Target, the molybdopterin synthase sulfur carrier subunit from Pseudomonadota: MTSAAEPSTAAVTVLFFARLREELPQPRLHWPWSEAGTVNELRRDIAAQGNDWAALTEDLLVAVNQEMAGPEQTVKPGDEVAFFPPVTGG

Starting binder, a 113-residue nanobody (VHH): DVQLVESGGGLVQPGGSLRLSCAASESLFSLGDMAWYRQGPGEQRELVAVITLDGTTYYADSVKGRFTISRDNAKNMVYLLMSNLRPEDTAVYYCNRLDAEPWGQGTQVTVSS

In silico complex, binder last:
């Protein structure tokens, strides 16, 4: 959901690093997020904007509140979520 | 080309400590965010820790509270202080920029029971 008109407290901060920071239109988002969900749900919601945001459908690494997490990790309003490119083989 | 040389690995008993070093051939300011990765026997390479240009750190859950990443921009050095080592920390450890190739040779850490 890209257009929520909720009070400002129902959101997550989303950060992008490395090539994601260079390739995406913004290095940081304040994203509407009114209830707990998973990292996968969050990145799909953002990716639904289309265009360059489709990069979030890749198998990215993620951290929630400065701790690396899996795609099923719970994300709550007020959390900070950081995305990193996947590990490459060489 | 950027050269990143890892060192400081070795054989250590469980519960021991090591400090890994990563020497960069050019300014860490130009390189930006830096990370340590590791690859254990028969495993895929995994991200262990990140330190951003501004000093914010991120850690894999498996090492949180035991490992500390740091950077010394003046010396072009990145460090990984590993404490309370466990056999499952046995791996070749690599330093790199996030999302970068090529990889260095790494430094072997072996924690033997």
């Amino acid at each position: 959901m890209t257009s929520a008109a909720e009070p400002s407290t129902a959101a997550v901060t989303v950060l992008f690093f490395a090539r994601l920071r260079e390739e995406l239109p913004q290095p940081r988002l304040h994203w509407p997020w009114s209830e707990a969900g998973t990292v996968n749900e969050l990145r799909r919601d953002i990716a639904a904007q289309g265009n360059d945001w489709a990069a979030l459908t890749e198998d990215l690494l993620v951290a929630v509140n400065q701790e690396m997490a899996g795609p099923e990790q719970t994300v709550k309003p007020g959390d900070e979520v950081a995305f990193f490119p996947p590990v490459t083989g060489g | 080309d950027v050269q990143l040389v890892e060192s400081g690995g070795g054989l250590v008993q469980p519960g021991g400590s090591l400090r890994l070093s990563c020497a960069a051939s050019e300014s860490l300011f130009s390189l930006g965010d830096m990370a340590w990765y590791r690859q254990g026997p028969g495993e895929q390479r995994e991200l262990v820790a990140v330190i951003t240009l501004d000093g914010t750190t991120y850690y894999a859950d498996s090492v949180k509270g035991r490992f500390t990443i740091s950077r010394d921009n003046a010396k072009n050095m990145v460090y990984l202080l590993m404490s309370n080592l466990r056999p499952e920390d046995t791996a070749v450890y690599y330093c790199n920029r996030l999302d970068a190739e090529p990889w260095g040779q790494g430094t072997q850490v072996t924690v033997s029971s």

The target site centres on a hydrophobic patch of strand residues, including Phe17, Leu61, Ala63, Ala82 and Phe84. Around it lie Ala18, the helical Arg19 and Arg21, the Gln66–Met68 loop and the tail from Pro85 to Gly90. The binder meets the patch mainly with CDR2, the arginines with CDR1 and CDR3, and the tail with CDR3 and its framework.

All structures and binding effects described here are computed, and none is measured. Numbering is sequential along each chain rather than by an antibody scheme. Each round mutates the best design so far, the incumbent, and is compared with it.

In round 1, T56D+Y58P+L98I+E101I is predicted to weaken binding greatly. In the incumbent, binder Tyr58 lies against target Phe17, Ala63, Gln66, Ala82 and Phe84, and Leu98 also meets Phe84, while binder Thr56 and Glu101 are peripheral. Proline removes the broad ring and may distort the CDR2 strand, but the variant has no reliable pose in which to check this.

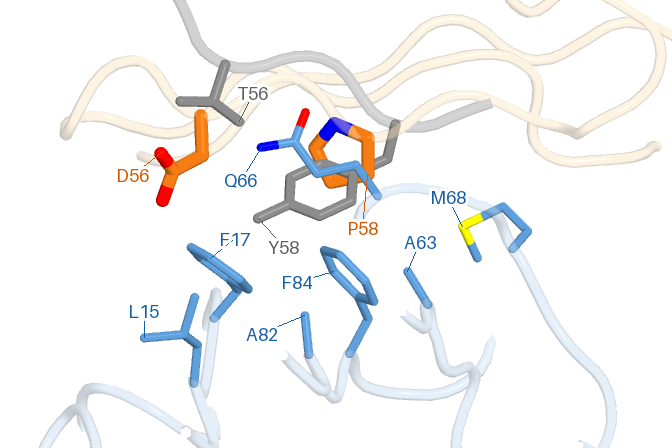
Y58P and T56D near target Phe17, Gln66 and Phe84, with old side chains in gray, new ones in orange and target residues in blue. In every panel, a dashed line is a polar contact in that particular model; only those that persist from model to model count as bonds in the text.

In round 2, predicted engagement of the target by the D33W+D99F variant wanes sharply. Binder Asp33 and Asp99 form salt bridges with target Arg21 and Arg19, respectively. Bulky aromatics cannot replace that charge pairing, which may be why no credible complex emerges.

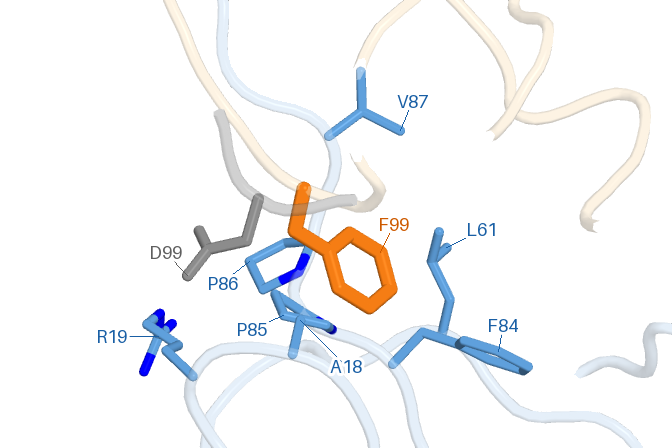
D99F, laid onto the earlier design's pose, near target Arg19, Phe84 and Pro85.

With T52S+Y59F+L98P+D99L in round 3, the modelled association seems to deteriorate severely, and the binder cannot be placed with confidence. Leu99 cannot pair with target Arg19, Pro98 may reshape CDR3 beside target Phe84, and Ser52 offers less surface to target Phe17. Binder Tyr59 bonds to target Met68 through its backbone, which phenylalanine could in principle also do.

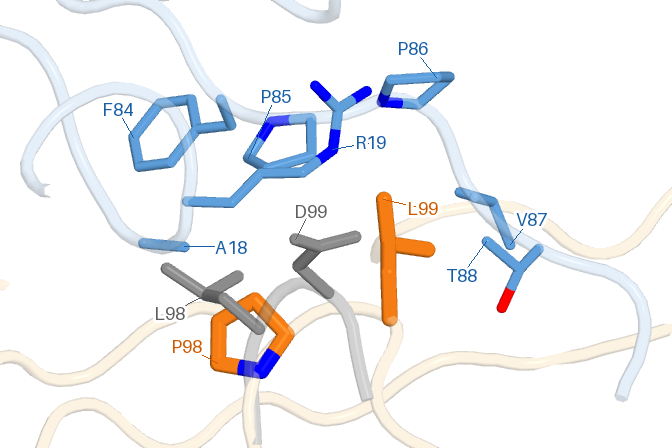
D99L and L98P, laid onto the earlier design's pose, near target Arg19, Phe84 and Pro85.

In round 4, A100G is predicted to strengthen binding, and the variant becomes the incumbent. Binder Ala100 only grazes target Thr88, whereas Gly100 forms a backbone hydrogen bond to it. Glycine's conformational freedom probably lets CDR3 turn its backbone toward the tail.

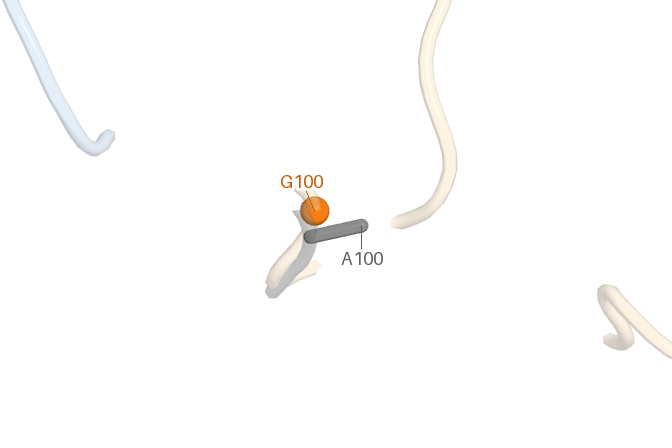
A100G, with no target residue close enough to be drawn.

In round 5, computed engagement by the D33A+Y58M variant falls steeply, leaving no dependable pose. The pair removes both the charge facing target Arg21 and the ring covering the hydrophobic patch, and either loss could account for the result.

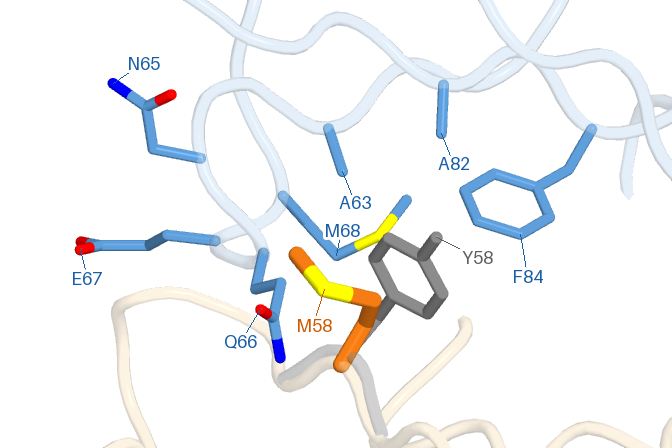
Y58M, laid onto the earlier design's pose, near target Ala63, Gln66 and Phe84.

With T56N in round 6, the predicted association seems to deteriorate. Binder Thr56 only brushes target Gln66, and Asn56 makes no lasting contact, but neighbouring Thr57 loses its backbone hydrogen bond to Gln66. The β-branched threonine may help hold this stretch of CDR2 in position.

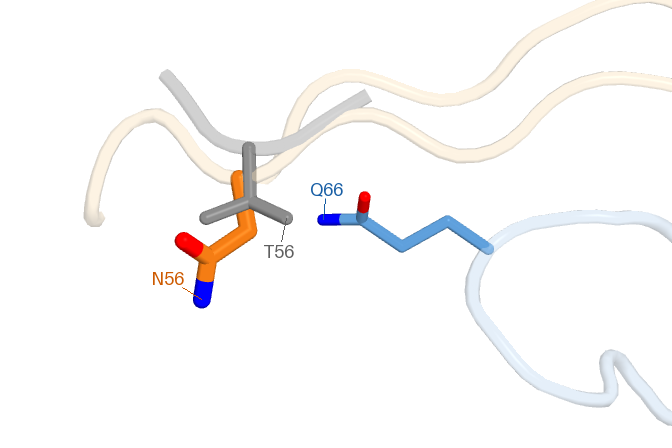
T56N beside target Gln66.

In round 7, F29S+V50I+L53S+Y59P is predicted to strengthen binding, and all four mutations are carried forward. In CDR2, Ile50 keeps valine's contact with target Phe84 and also reaches Met68. Binder Pro59 retains the backbone hydrogen bond with target Met68, though not the one Tyr59 makes with Gln66. Binder positions 29 and 53 have no stable contact before or after.

Fuller hydrophobic packing by Ile50 is a plausible contributor, but no mutation is isolated. The contacts explain the gain only partly, since the binder also loses the Asp33 salt bridge to target Arg21, the Thr57 bond to target Gln66 and the Tyr58 contact with target Phe17.

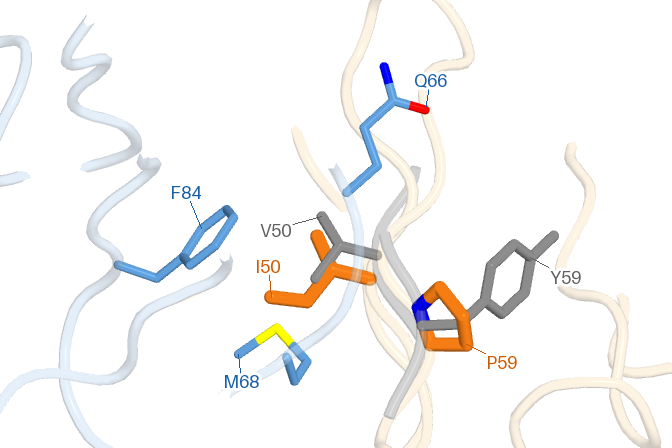
Y59P and V50I near target Gln66, Met68 and Phe84.

In round 8, predicted engagement by the D99E variant wanes. Binder Glu99 keeps the salt bridge to target Arg19 and the contact with Pro85, and additionally reaches Thr88, while framework Arg45 loses contact with target Val87. The longer side chain may shift the tail, though the contacts give no clear reason for a net loss.

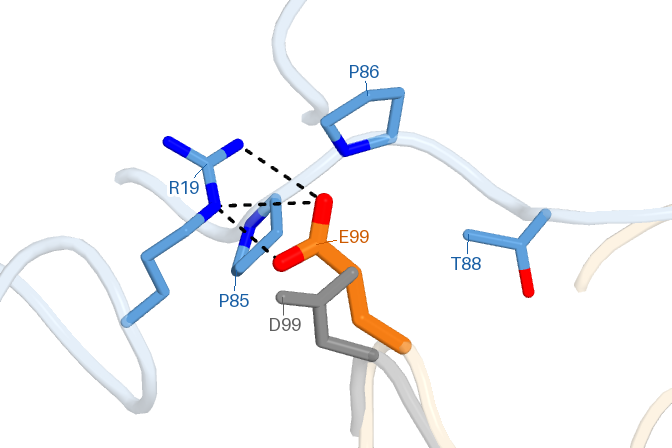
D99E near target Arg19, Pro85 and Thr88.

With D33N+D99N in round 9, the modelled association seems to deteriorate sharply, and no trustworthy pose remains. Asparagine preserves the size of aspartate but removes its charge. This suggests that the binder needs acidity near the target arginines, perhaps chiefly at position 99, since the incumbent's Asp33 only skims target Phe17 and Ala18.

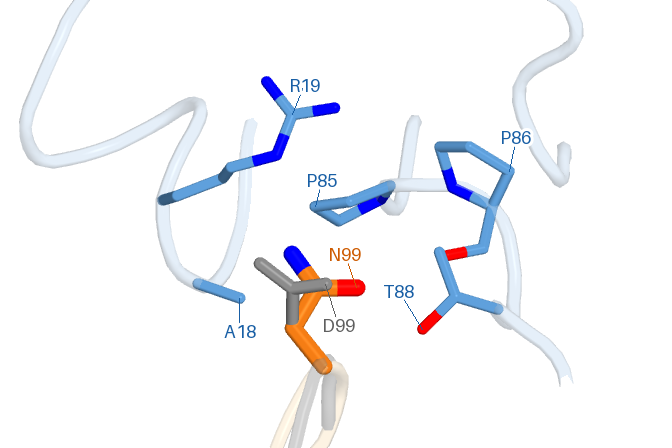
D99N near target Ala18, Arg19 and Pro85.

In round 10, Y58D is predicted to weaken binding greatly. Binder Tyr58 covers target Ala63, Gln66, Ala82 and Phe84, and this single change leaves the complex unresolved. Aspartate probably fails because it is too short to cover the patch and costly to bury against nonpolar residues.

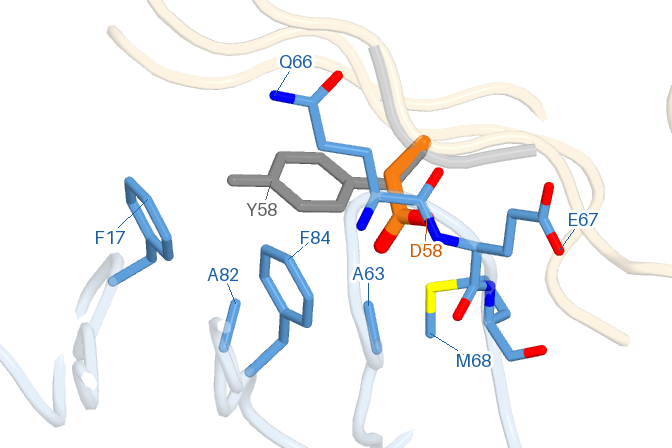
Y58D, laid onto the earlier design's pose, near target Ala63, Ala82 and Phe84.

In round 11, computed engagement by the Y58R+P59Q variant drops steeply, again without a reliable pose. Arginine has the length that aspartate lacks, but it too brings charge to the hydrophobic patch. Gln59 may also loosen the binder backbone that bonds to target Met68.

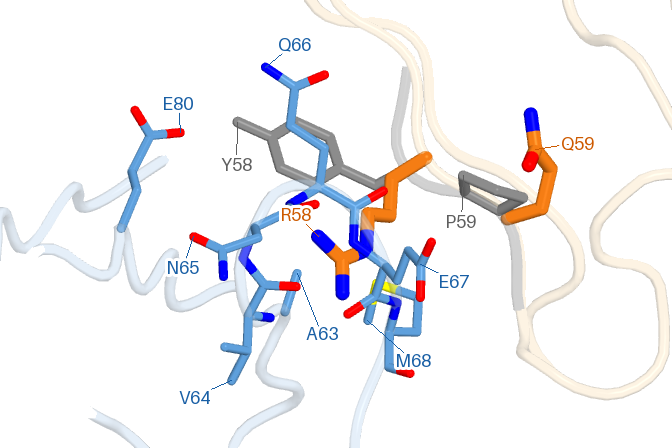
Y58R and P59Q, laid onto the earlier design's pose, near target Ala63, Gln66 and Met68.

With D33E+I50F+Y58I+D99G in round 12, the predicted association seems to decline. Binder Glu33 gains packing against target Phe17, a hydrogen bond to the Ala18 backbone and a salt bridge to Arg21. Binder Phe50 trades target Met68 for Phe17, and Ile58 trades target Ala82 and Phe84 for Met68. Binder Leu47 and Glu101 also pick up target Phe84 and Thr88, respectively. However, Gly99 gives up target Arg19 and Pro85, and Pro59 loses its backbone bond to target Met68. The losses apparently outweigh the gains.

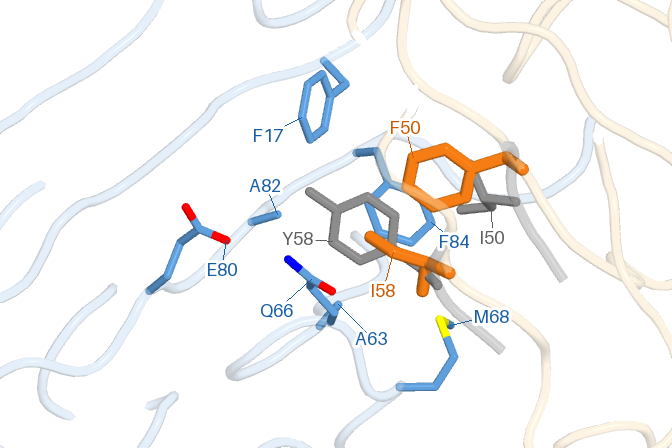
Y58I and I50F near target Phe17, Ala63, Met68 and Phe84.

In round 13, T57W+Y58W is predicted to weaken binding severely, and the binder has no well-defined placement. Trp58 is still aromatic but may be too large for tyrosine's place on the patch. Trp57 adds further bulk where threonine only grazes target Gln66, so either could be responsible.

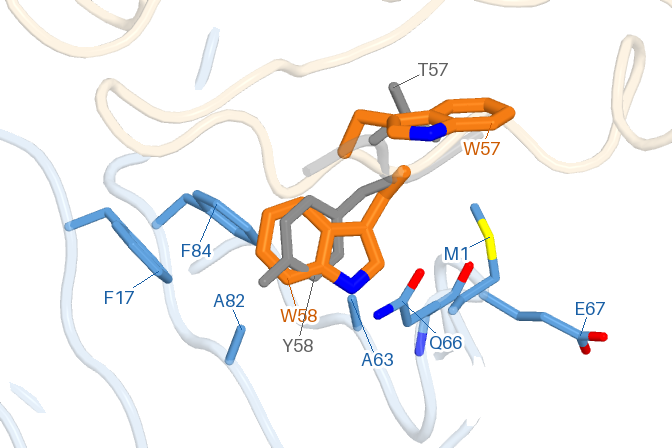
Y58W and T57W near target Phe17, Gln66 and Phe84.

In round 14, predicted engagement by the L98F+D99E variant intensifies, making it the incumbent. Binder Phe98 keeps leucine's contacts with target Ala18 and Phe84 and adds Pro85. As in round 8, Glu99 holds target Arg19 and Pro85 and reaches Thr88, while binder Arg45 leaves target Val87. Binder Asp33 now rests against target Phe17, bonds to the Ala18 backbone and regains its salt bridge to Arg21.

Because D99E alone is unfavourable on the same incumbent, L98F makes the difference, perhaps by filling the space beside target Pro85 and reseating CDR1. Whether Phe98 needs Glu99 is untested.

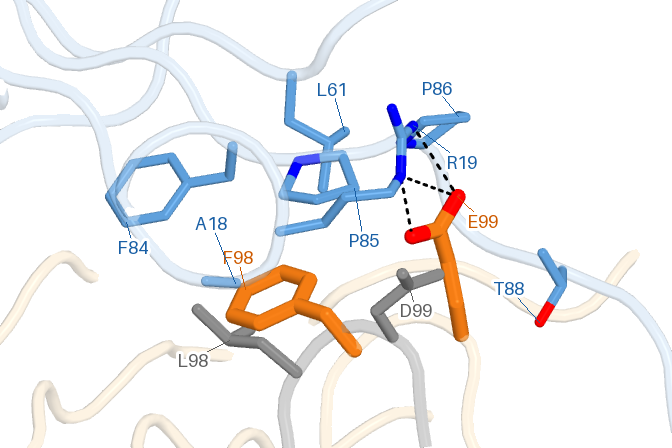
D99E and L98F near target Ala18, Arg19, Phe84 and Pro85.

With I50V+P59Y+F98L+E99D in round 15, the modelled association seems to deteriorate greatly. These reversions restore earlier contacts of binder Arg45, Thr57 and Tyr58. However, Val50 no longer reaches target Met68, Leu98 exchanges target Ala18 and Pro85 for Phe17, and Asp99 bonds to the backbone of target Arg19 instead of forming a salt bridge. Binder Asp33 also loses target Phe17 and Ala18. The restored contacts appear to matter less than those surrendered.

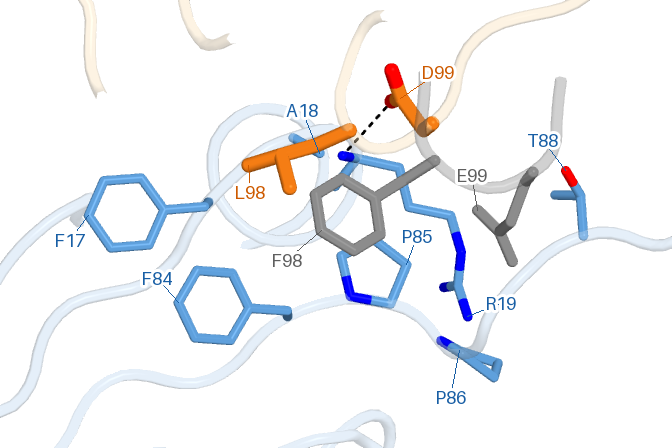
E99D and F98L near target Phe17, Arg19, Phe84 and Pro85.

In round 16, D33W+I50V+T56G+E99D is predicted to weaken binding sharply, with no credible pose. Trp33 replaces a small acid fitted against target Phe17, Ala18 and Arg21, making it a likely contributor. The shorter side chains at binder positions 50 and 99 and a more flexible Gly56 may add to the loss.

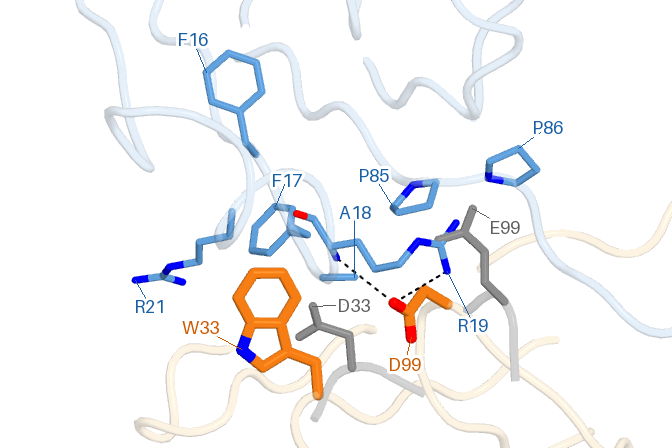
D33W and E99D near target Phe17, Arg19 and Arg21.

In round 17, computed engagement by the I50L+P59T+F98L+E99Y variant wanes steeply. Binder Tyr99 lacks the charge for target Arg19, and Leu98 lacks the ring that reaches target Pro85. With no dependable pose, the effects of Leu50 and Thr59 beside target Met68 cannot be judged.

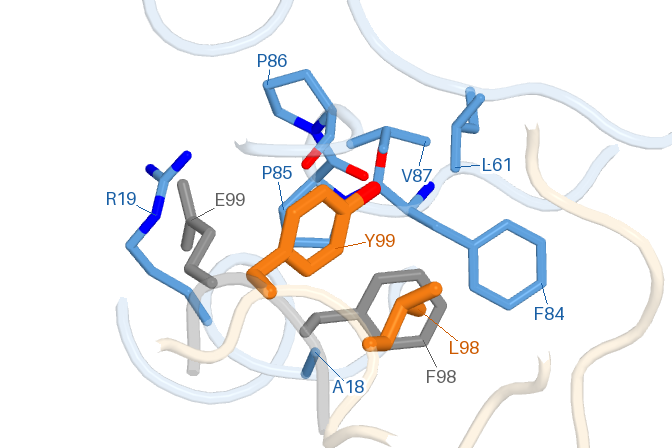
E99Y and F98L, laid onto the earlier design's pose, near target Arg19, Phe84 and Pro85.

With T52N+S53G in round 18, the predicted association seems to deteriorate. Binder Asn52 still touches target Phe17, and Gly53 loses only serine's marginal contact with target Arg21, so the contacts explain little. Threonine's methyl group may suit the aromatic ring better, or glycine may loosen CDR2.

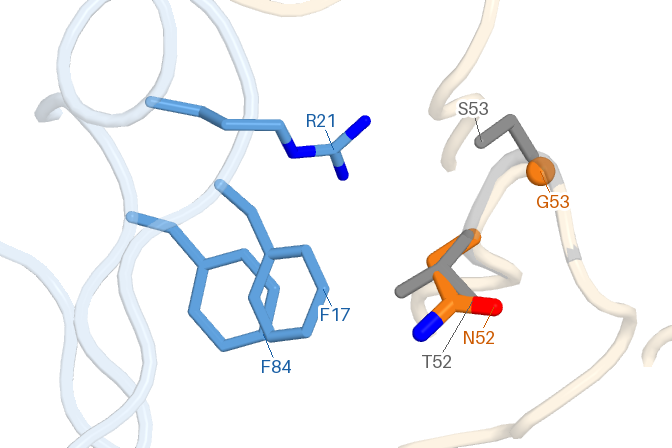
T52N and S53G near target Phe17, Arg21 and Phe84.

The best design overall is that of round 14, carrying F29S+V50I+L53S+Y59P+L98F+D99E+A100G. It is predicted to bind far better than the starting design, and its interface is modelled with confidence.

Final sequence: DVQLVESGGGLVQPGGSLRLSCAASESLSSLGDMAWYRQGPGEQRELVAIITSDGTTYPADSVKGRFTISRDNAKNMVYLLMSNLRPEDTAVYYCNRFEGEPWGQGTQVTVSS

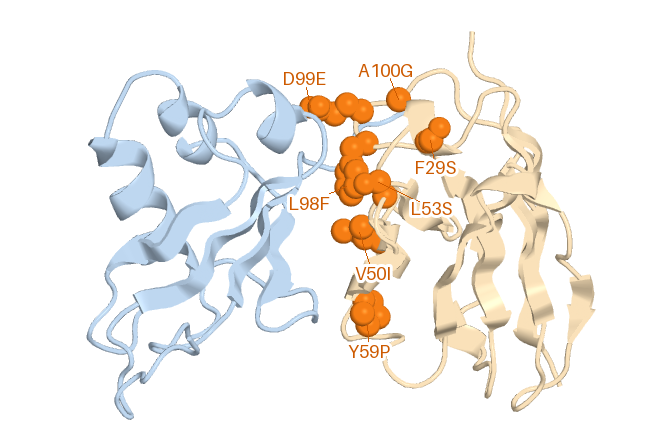
The whole final complex, with the target in pale blue, the binder in pale orange and side chains that differ from the start as orange spheres.

The predictions favor a binder that covers the hydrophobic patch with closely fitting, uncharged side chains. Binder Tyr58, Ile50 and Phe98 converge on target Phe84, and Thr52 meets target Phe17. At the edge they favor two acids, Asp33 for target Arg21 and Glu99 for target Arg19, although glutamate at 99 comes out ahead only alongside Phe98. Binder Pro59 supplies a backbone bond to target Met68. In the framework, Tyr37 rests on target Val87, Leu47 covers target Leu61 and Met68, and Lys64 pairs with target Glu67. Glycine is preferred to alanine at binder position 100, and threonine to asparagine at 56.

The predictions disfavor replacing binder Tyr58, removing the negative charge at 33 or 99, and reverting to the smaller residues at 50 and 98. Apart from Y58D, these warnings rest on combined mutations, so the contribution of each position remains an inference.